# Refining a minibinder against a tetratricopeptide repeat protein

The starting design is a 94-residue helical minibinder against a tetratricopeptide repeat protein from Nocardiopsaceae. Its fourth helix lies along the target's helices, with additional contacts from its first and third.

Target: MTEQHSEDCEAPRIPRPAATPEALPKAVSRITPSRLKEFDRRLVEACTEALELQRLSPLHLFCFSWAHFIEIERHPATARRLAELENMVGTGHPDTRSAVQEISRILRETDAALGR

Starting design: DEDDEELEELFEEAFDEIEDEGLDTVEEFQKAFTKFFDKFIPVLRKRYKKEGVDEEEAEKIIEFLKKRFKKLMKEGKLSFVDAMRFLRALVMAQ

This is the structural model for those sequences.
Amino acid sequence: MTEQHSEDCEAPRIPRPAATPEALPKAVSRITPSRLKEFDRRLVEACTEALELQRLSPLHLFCFSWAHFIEIERHPATARRLAELENMVGTGHPDTRSAVQEISRILRETDAALGR
Amino acid sequence: DEDDEELEELFEEAFDEIEDEGLDTVEEFQKAFTKFFDKFIPVLRKRYKKEGVDEEEAEKIIEFLKKRFKKLMKEGKLSFVDAMRFLRALVMAQ
């Protein structure tokens, strides 16, 4: 028997969204509405680049990047820990080296969760 | 696959280099991450070659990606985590 009761604050805030331009903005608006203007700008840029290059890779990069962001942020404990680590790096905390290593681990584990 | 393992090794090497340089100012941060991007260029070339993209077209794509990265860094709002995420996404997105 695994987890008996999900009483901790680790329950995800939303289900994992599809990594698409249709699903991702809803997730961004629920999780981090302050970043929605950035999301919209980056979507327009990705579309423009895809047209110029005649390739979908700029859109794939856009969608993967935002899906990755949401995968972290939808888990409250992970999101809080990552924010703590980023603050340590930004303030030059004595443990910055270990903070950067843990950031890298979180990002790598998130890649794996998304099937990469 | 083997490219993903090669990528993770590259991240570890570049990560160690960034730790050694320190990140005391925004300029140092931007310079370090620009150098970090350059370490990924051979991996990107290899991936595009596997996809059948000719060398000239691959270089155009890489140039666009580098310009986009530099623009993001210069806007002054890219966090350390966002920069790392972008670099990982460069090679993880097919």
């Amino acid at each position: 028997m695994t987890e008996q009761h999900s009483e901790d604050c680790e329950a995800p805030r939303i289900p994992r969204p599809a990594a698409t331009p249709e699903a991702l903005p809803k997730a961004v608006s629920r999780i981090t509405p302050s970043r929605l203007k950035e999301f919209d700008r980056r979507l327009v840029e990705a579309c423009t680049e895809a047209l110029e290059l005649q390739r979908l890779s700029p859109l794939h990069l856009f969608c993967f990047s935002w899906a990755h962001f949401i995968e972290i942020e939808r888990h409250p404990a992970t999101a809080r820990r990552l924010a703590e680590l980023e603050n340590m790096v930004g303030t030059g905390h004595p443990d910055t080296r270990s903070a950067v290593q843990e950031i890298s681990r979180i990002l790598r584990e998130t890649d794996a969760a998304l099937g990469r | 696959d083997e490219d993903d393992e090669e990528l993770e090794e590259l991240f570890e090497e570049a990560f160690d280099e960034i730790e050694d340089e320190g990140l005391d100012t925004v300029e140092e941060f931007q310079k370090a991450f620009t150098k970090f991007f350059d370490k990924f260029i051979p991996v990107l070339r290899k991936r595009y070659k596997k996809e059948g993209v000719d060398e000239e077209e691959a270089e155009k794509i890489i140039e666009f990606l580098k310009k986009r990265f530099k623009k993001l860094m210069k806007e002054g709002k890219l966090s350390f985590v966002d920069a790392m995420r972008f670099l990982r996404a460069l090679v993880m997105a097919q």

All structures are modelled, and each change's effect on binding is computed rather than measured. Every candidate modifies the running best binder, and its substitutions carry forward only if it scores above that design.

## 1. p.Glu12Asp

Q: What does shortening an acidic side chain in helix 1 do?

A: The candidate scores about level with the start. Neither residue holds a steady target contact, which may explain the tie.

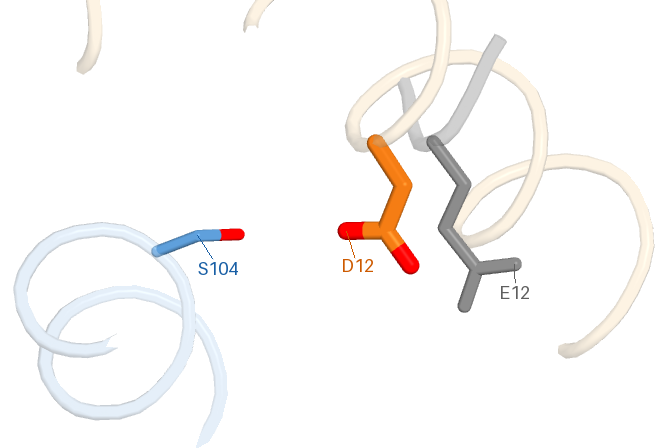
p.Glu12Asp with target Ser104, showing the old side chain in gray, the new in orange and the target in blue. Here and below, any dashes link polar atoms that lie close in one sampled model; the discussion ignores those that don't recur across predictions.

## 2. p.Glu8Lys and p.Asp20His

Q: What if two helix 1 acids become lysine and histidine?

A: The pair scores below the start. Originally, binder Glu8 rests against target Arg108, and binder Asp20 forms a salt bridge with target Arg97. The candidate cannot be placed reliably, so a poorer charge match is only an inference.

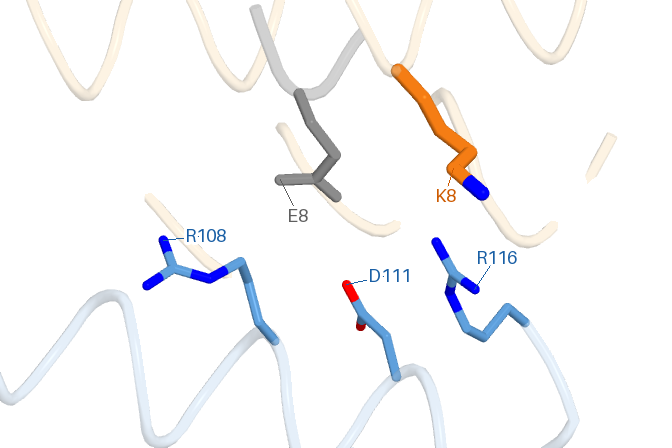
p.Glu8Lys with target Arg108, Asp111 and Arg116.

## 3. p.Asp54Ser and p.Met92Val

Q: How do a loop serine and a helix 4 valine fare?

A: They score above the start and become the running best. Binder Val92 keeps methionine's contacts with target Phe64 and Arg116, adding contact with target Asp111 and a backbone hydrogen bond to that arginine. Position 54 has no steady contact either way, but neither substitution is tested alone.

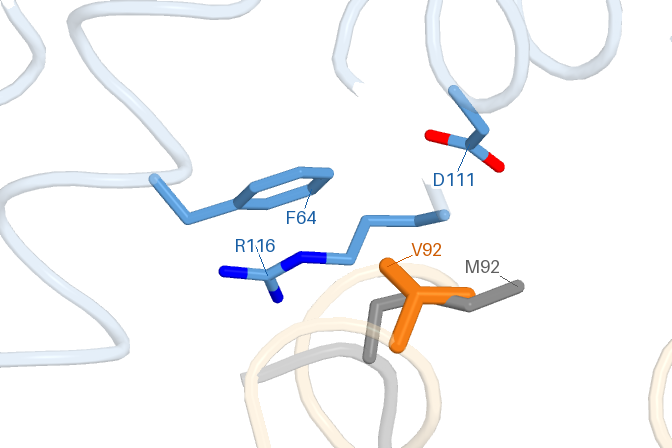
p.Met92Val with target Phe64, Asp111 and Arg116.

## 4. p.Lys60Arg

Q: Does exchanging one positive side chain for another in helix 3 matter?

A: Arginine is superior by the score and is kept. Lysine has no steady partner, whereas arginine lies against target Leu53 and hydrogen-bonds to its backbone, probably helped by its longer reach and broad guanidinium group.

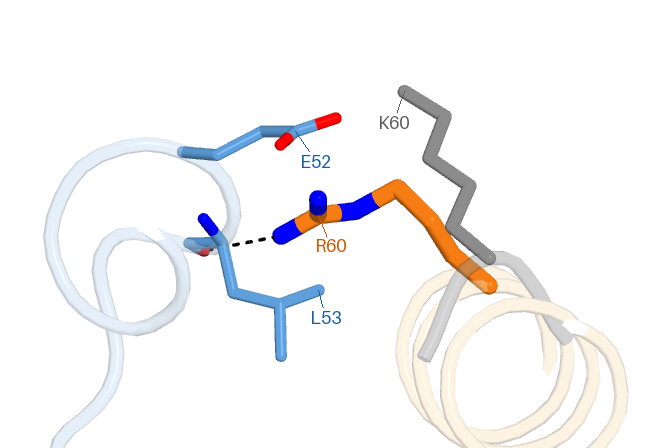
p.Lys60Arg with target Glu52 and Leu53.

## 5. p.Arg88Met and p.Ala93Leu

Q: What follows from making the binder's C-terminal region more hydrophobic?

A: The candidate scores far below the running best. Binder Met88 nestles against the target but cannot form arginine's salt bridge with target Asp111. Binder Leu93 meets target His60 and Leu61, where alanine meets target Phe64. Either substitution could be responsible.

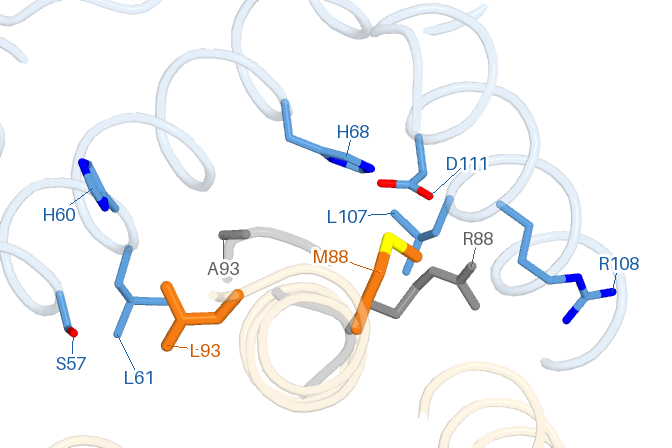
p.Arg88Met and p.Ala93Leu with target His60, Leu61, Leu107 and Asp111.

## 6. p.Glu12Asp and p.Gln94Pro

Q: What happens when the helix 1 aspartate returns alongside a terminal proline?

A: The pair scores above the running best, and both carry forward. Unlike glutamine, binder Pro94 settles against target Phe64 and Arg116. Binder Asp12 still lacks a steady contact and makes no clear difference in candidate 1, so proline's rigid ring is the likelier contributor.

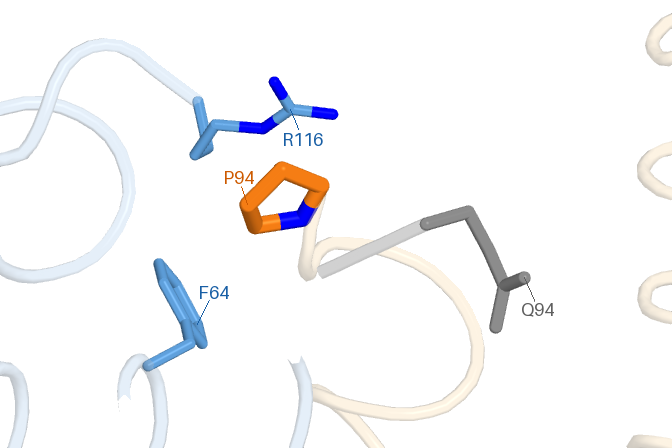
p.Gln94Pro with target Phe64 and Arg116.

## 7. p.Phe15Tyr and p.Ile61Glu

Q: How does added polarity in helices 1 and 3 play out?

A: The result is inferior by the score. Binder Tyr15 keeps target Val100 but trades target Thr96 and Arg97 for Ser104. Binder Glu61 replaces isoleucine's packing on target Leu53 and Arg55 with a salt bridge to Arg55 and a hydrogen bond to target Ser57. Binder Arg60 loses its hydrogen bond, which may contribute.

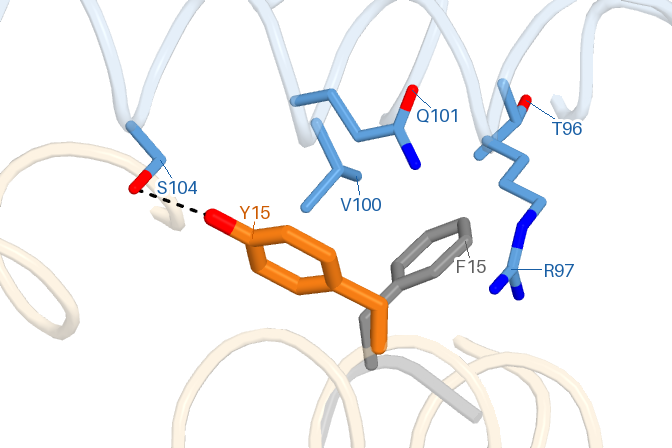
p.Phe15Tyr with target Thr96, Arg97, Val100 and Ser104.

## 8. p.Arg88Met

Q: What does this methionine do alone?

A: It scores far below the running best. New contacts with target Phe64 and His68 apparently cannot replace the salt bridge to target Asp111. Binder Glu8 also loses its bridge to target Arg108, suggesting that these charge pairs work together.

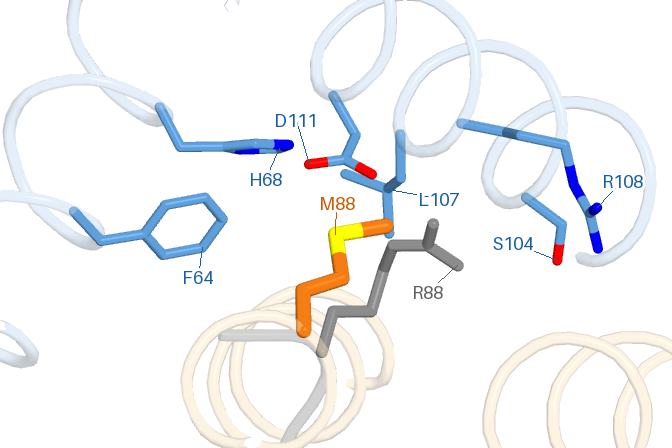
p.Arg88Met with target Phe64, His68, Arg108 and Asp111.

## 9. p.Phe86Thr

Q: What if a helix 4 aromatic ring gives way to threonine?

A: The candidate is far inferior by the score. Phenylalanine leans on target Leu61, while the smaller, more polar threonine finds no steady partner. Lost hydrophobic cover is the likely cost.

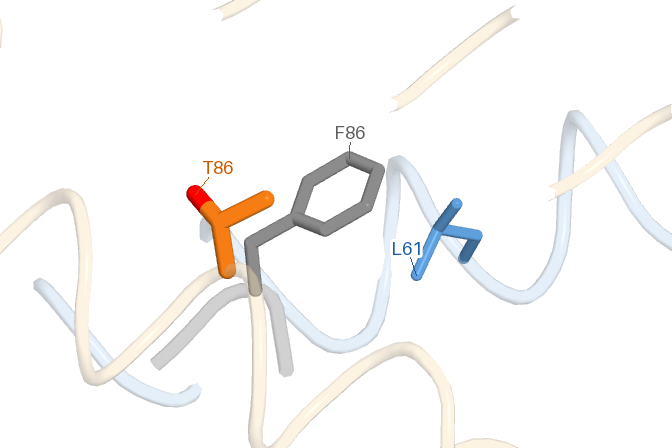
p.Phe86Thr with target Leu61.

## 10. p.Ala89Gly and p.Ala93Leu

Q: What comes of shrinking one alanine and enlarging another?

A: Together they score far below the running best. Binder Gly89 only grazes target Phe64, where alanine sits snugly, and glycine may loosen the helix. Binder Leu93 adds contact with target Leu61, but binder Pro94 loses its packing. The two effects cannot be separated.

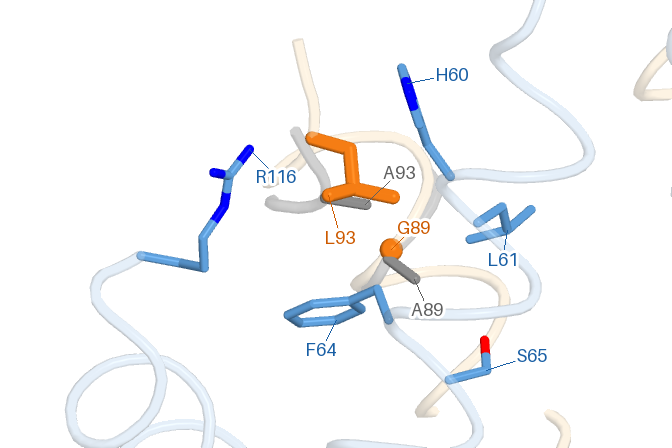
p.Ala89Gly and p.Ala93Leu with target Leu61, Phe64 and Arg116.

## 11. p.Ile61Glu and p.Phe64Tyr

Q: How does a more polar face on helix 3 compare?

A: It scores below the running best. Binder Tyr64 gains a hydrogen bond to target Glu49, and binder Glu61 again pairs with target Arg55 while leaving target Leu53. Both candidates with this glutamate fall behind, hinting that isoleucine's packing suits the site better, though neither isolates it.

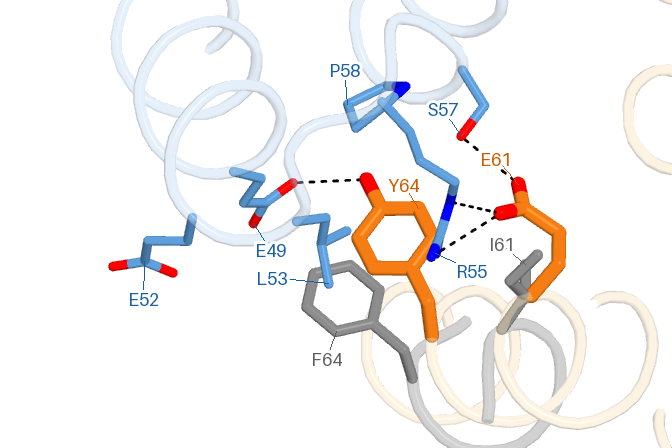
p.Ile61Glu and p.Phe64Tyr with target Glu49, Leu53, Arg55 and Ser57.

## 12. p.Glu51Leu and p.Arg88Phe

Q: What if hydrophobic residues replace charges in helices 2 and 4?

A: By the score, the candidate is far inferior. Binder position 51 loses only a glancing contact. Binder Phe88 still lies against target Leu107 and Arg108 but, like methionine, lacks the salt bridge to target Asp111, a plausible shared cause.

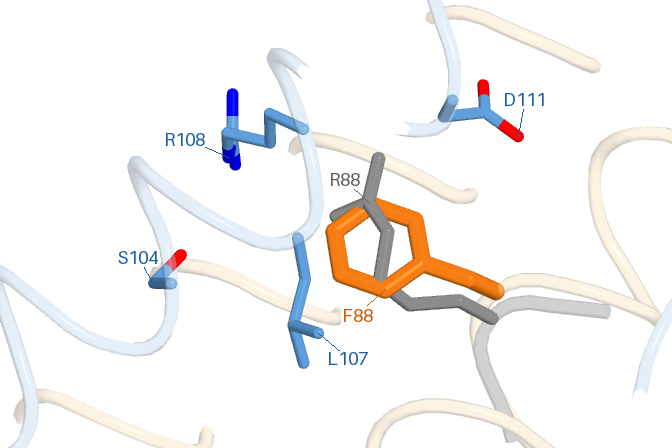
p.Arg88Phe with target Leu107, Arg108 and Asp111.

## 13. p.Glu51Tyr and p.Val81Met

Q: How do larger side chains fare at these positions?

A: They score far below the running best, and no dependable pose emerges. Binder Val81 fits against target Leu82, Glu86 and Ile103, whereas binder Glu51 only brushes target Arg55. Methionine may crowd valine's site, but tyrosine's part is unresolved.

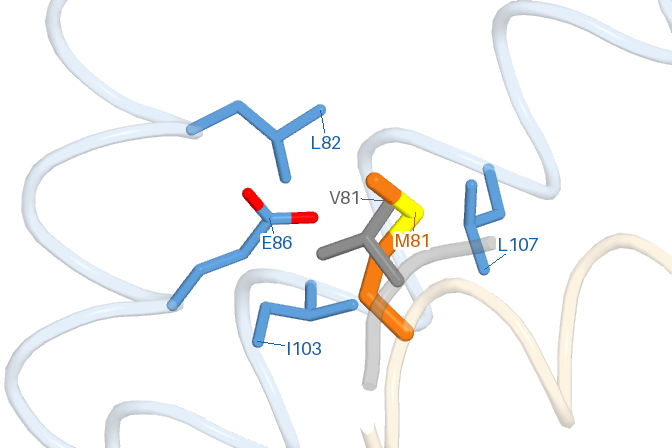
p.Val81Met with target Leu82, Glu86 and Ile103.

## 14. p.Arg85Ser and p.Ala89Gln

Q: What do two neutral polar residues do in helix 4?

A: The pair is far inferior by the score, and its placement is uncertain. Binder Arg85 spans target Ser65, His68 and Phe69, hydrogen-bonding to the histidine. Serine is probably too short for that, and glutamine may not fit alanine's space beside target Phe64.

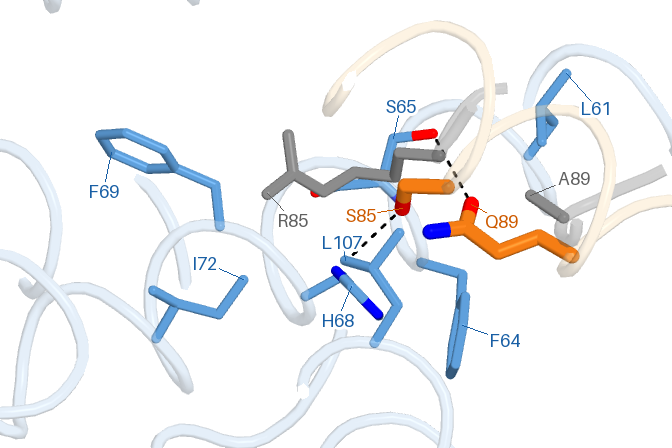
p.Arg85Ser and p.Ala89Gln with target Phe64, Ser65, His68 and Phe69.

## 15. p.Phe64Gln and p.Asp82Leu

Q: What if an aromatic turns polar while an acid turns hydrophobic?

A: The candidate scores far below the running best. Binder Phe64 covers target Glu49, Glu52 and Leu53, and binder Asp82 pairs with target Arg35. Losing either the ring or the charge could matter, but the new complex is too uncertain to tell.

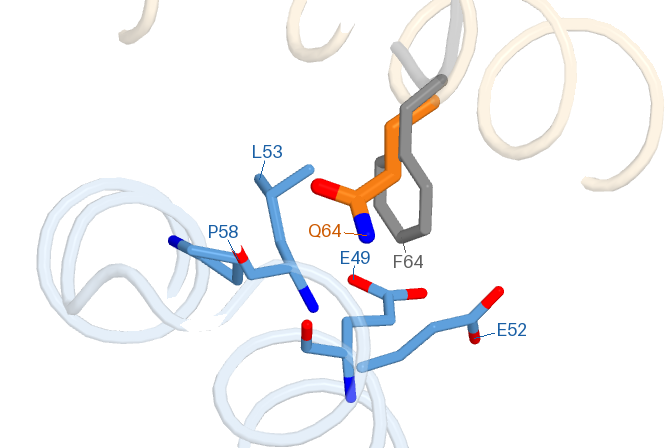
p.Phe64Gln, laid onto the earlier design's pose, with target Glu49, Glu52 and Leu53.

## 16. p.Asp16Ala and p.Val92Thr

Q: What results from removing a helix 1 charge and adding a helix 4 hydroxyl?

A: This combination is inferior by the score. Binder Thr92 preserves valine's contacts, while binder Ala16 gives up a salt bridge to target Arg97. That loss is a plausible cause, although threonine's polarity beside target Phe64 may also count.

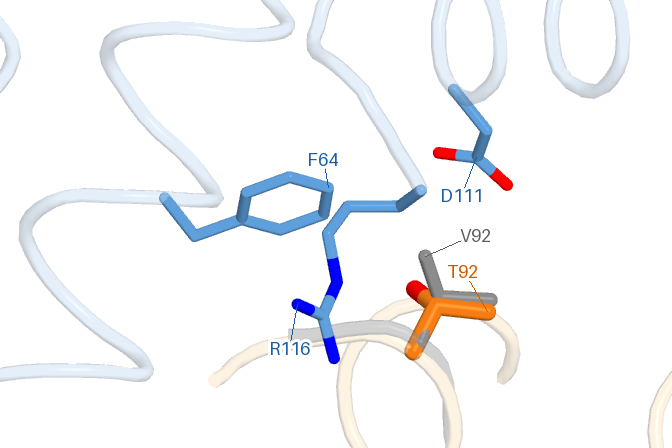
p.Val92Thr with target Phe64, Asp111 and Arg116.

## 17. p.Phe15Tyr

Q: How does this tyrosine fare by itself?

A: It scores about level with the running best and is not adopted. The ring stays on target Val100, and losing target Thr96 and Arg97 seems to cost little. This points to p.Ile61Glu as the liability in candidate 7.

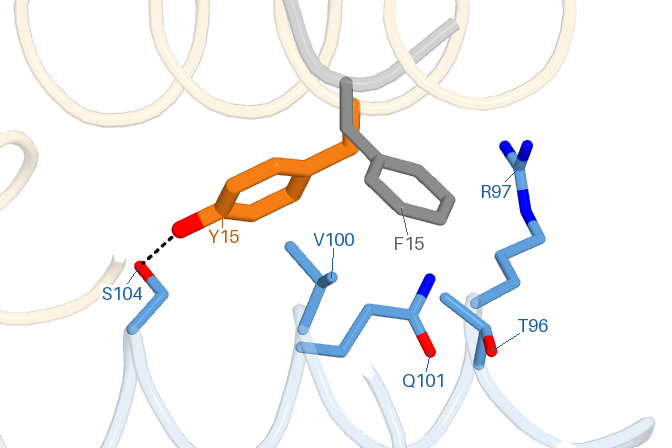
p.Phe15Tyr with target Thr96, Arg97 and Val100.

## 18. p.Glu57Gln and p.Phe80Lys

Q: What happens with an amide in helix 3 and a lysine in helix 4?

A: The candidate scores far below the running best and has no trustworthy placement. Binder Glu57 hardly reaches target Arg55, but binder Phe80 sits on target Val89, Val100 and Ile103. That hydrophobic patch probably accommodates a charge poorly.

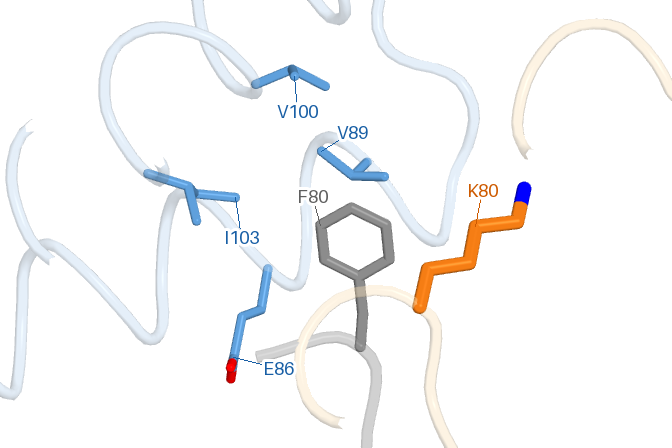
p.Phe80Lys with target Glu86, Val89, Val100 and Ile103.

## 19. p.Phe80Asp and p.Val92Tyr

Q: What about an acid at that same helix 4 position, plus a tyrosine further along?

A: This too is far inferior by the score, with an unreliable pose. Candidates with either charge at binder position 80 fare badly, consistent with a need for hydrophobic contact, though both carry second substitutions. Here tyrosine may also crowd target Phe64.

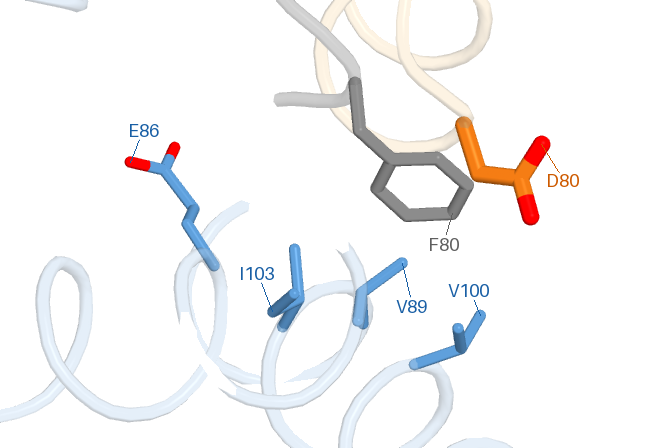
p.Phe80Asp with target Glu86, Val89, Val100 and Ile103.

## The final design

Candidate 6 is the overall best, carrying p.Glu12Asp, p.Asp54Ser, p.Lys60Arg, p.Met92Val and p.Gln94Pro. It scores far above the start, with a confidently predicted interface.

Final design: DEDDEELEELFDEAFDEIEDEGLDTVEEFQKAFTKFFDKFIPVLRKRYKKEGVSEEEAERIIEFLKKRFKKLMKEGKLSFVDAMRFLRALVVAP

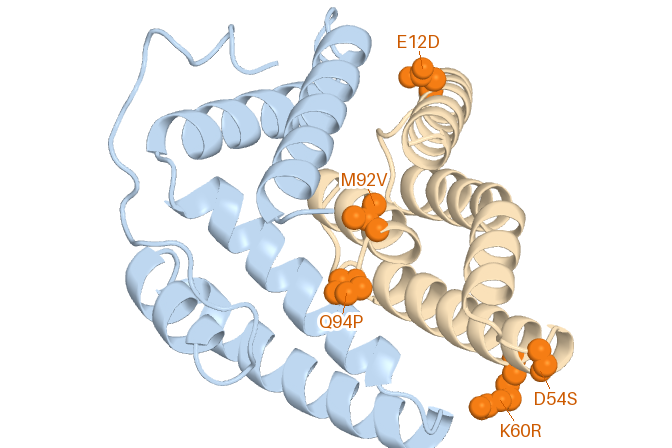
The final complex, with the target pale blue, the binder pale orange and side chains that differ from the start as orange spheres.

## What this target wants

In helix 4, the predictions favor hydrophobic anchors: binder Phe80 on the patch around target Val100, compact Val81 beside it, and Phe86 on target Leu61. They also favor binder Arg88 paired with target Asp111. Single substitutions support Phe86 and Arg88, while the evidence for binder Phe80, Val81, Asp82 and Arg85 comes from pairs.

Around target Phe64, the predictions lean toward compact binder residues: Ala89, Val92, Ala93 and Pro94. Around target Leu53, they favor binder Arg60 for its hydrogen bond, with nonpolar Ile61 and Phe64 alongside. Helix 1 accepts phenylalanine or tyrosine at position 15 and appears to benefit from acids facing target Arg97 and Arg108.

The predictions argue against charging or shrinking the hydrophobic anchors, enlarging the compact residues, and trading binder Arg88's salt bridge for nonpolar contact.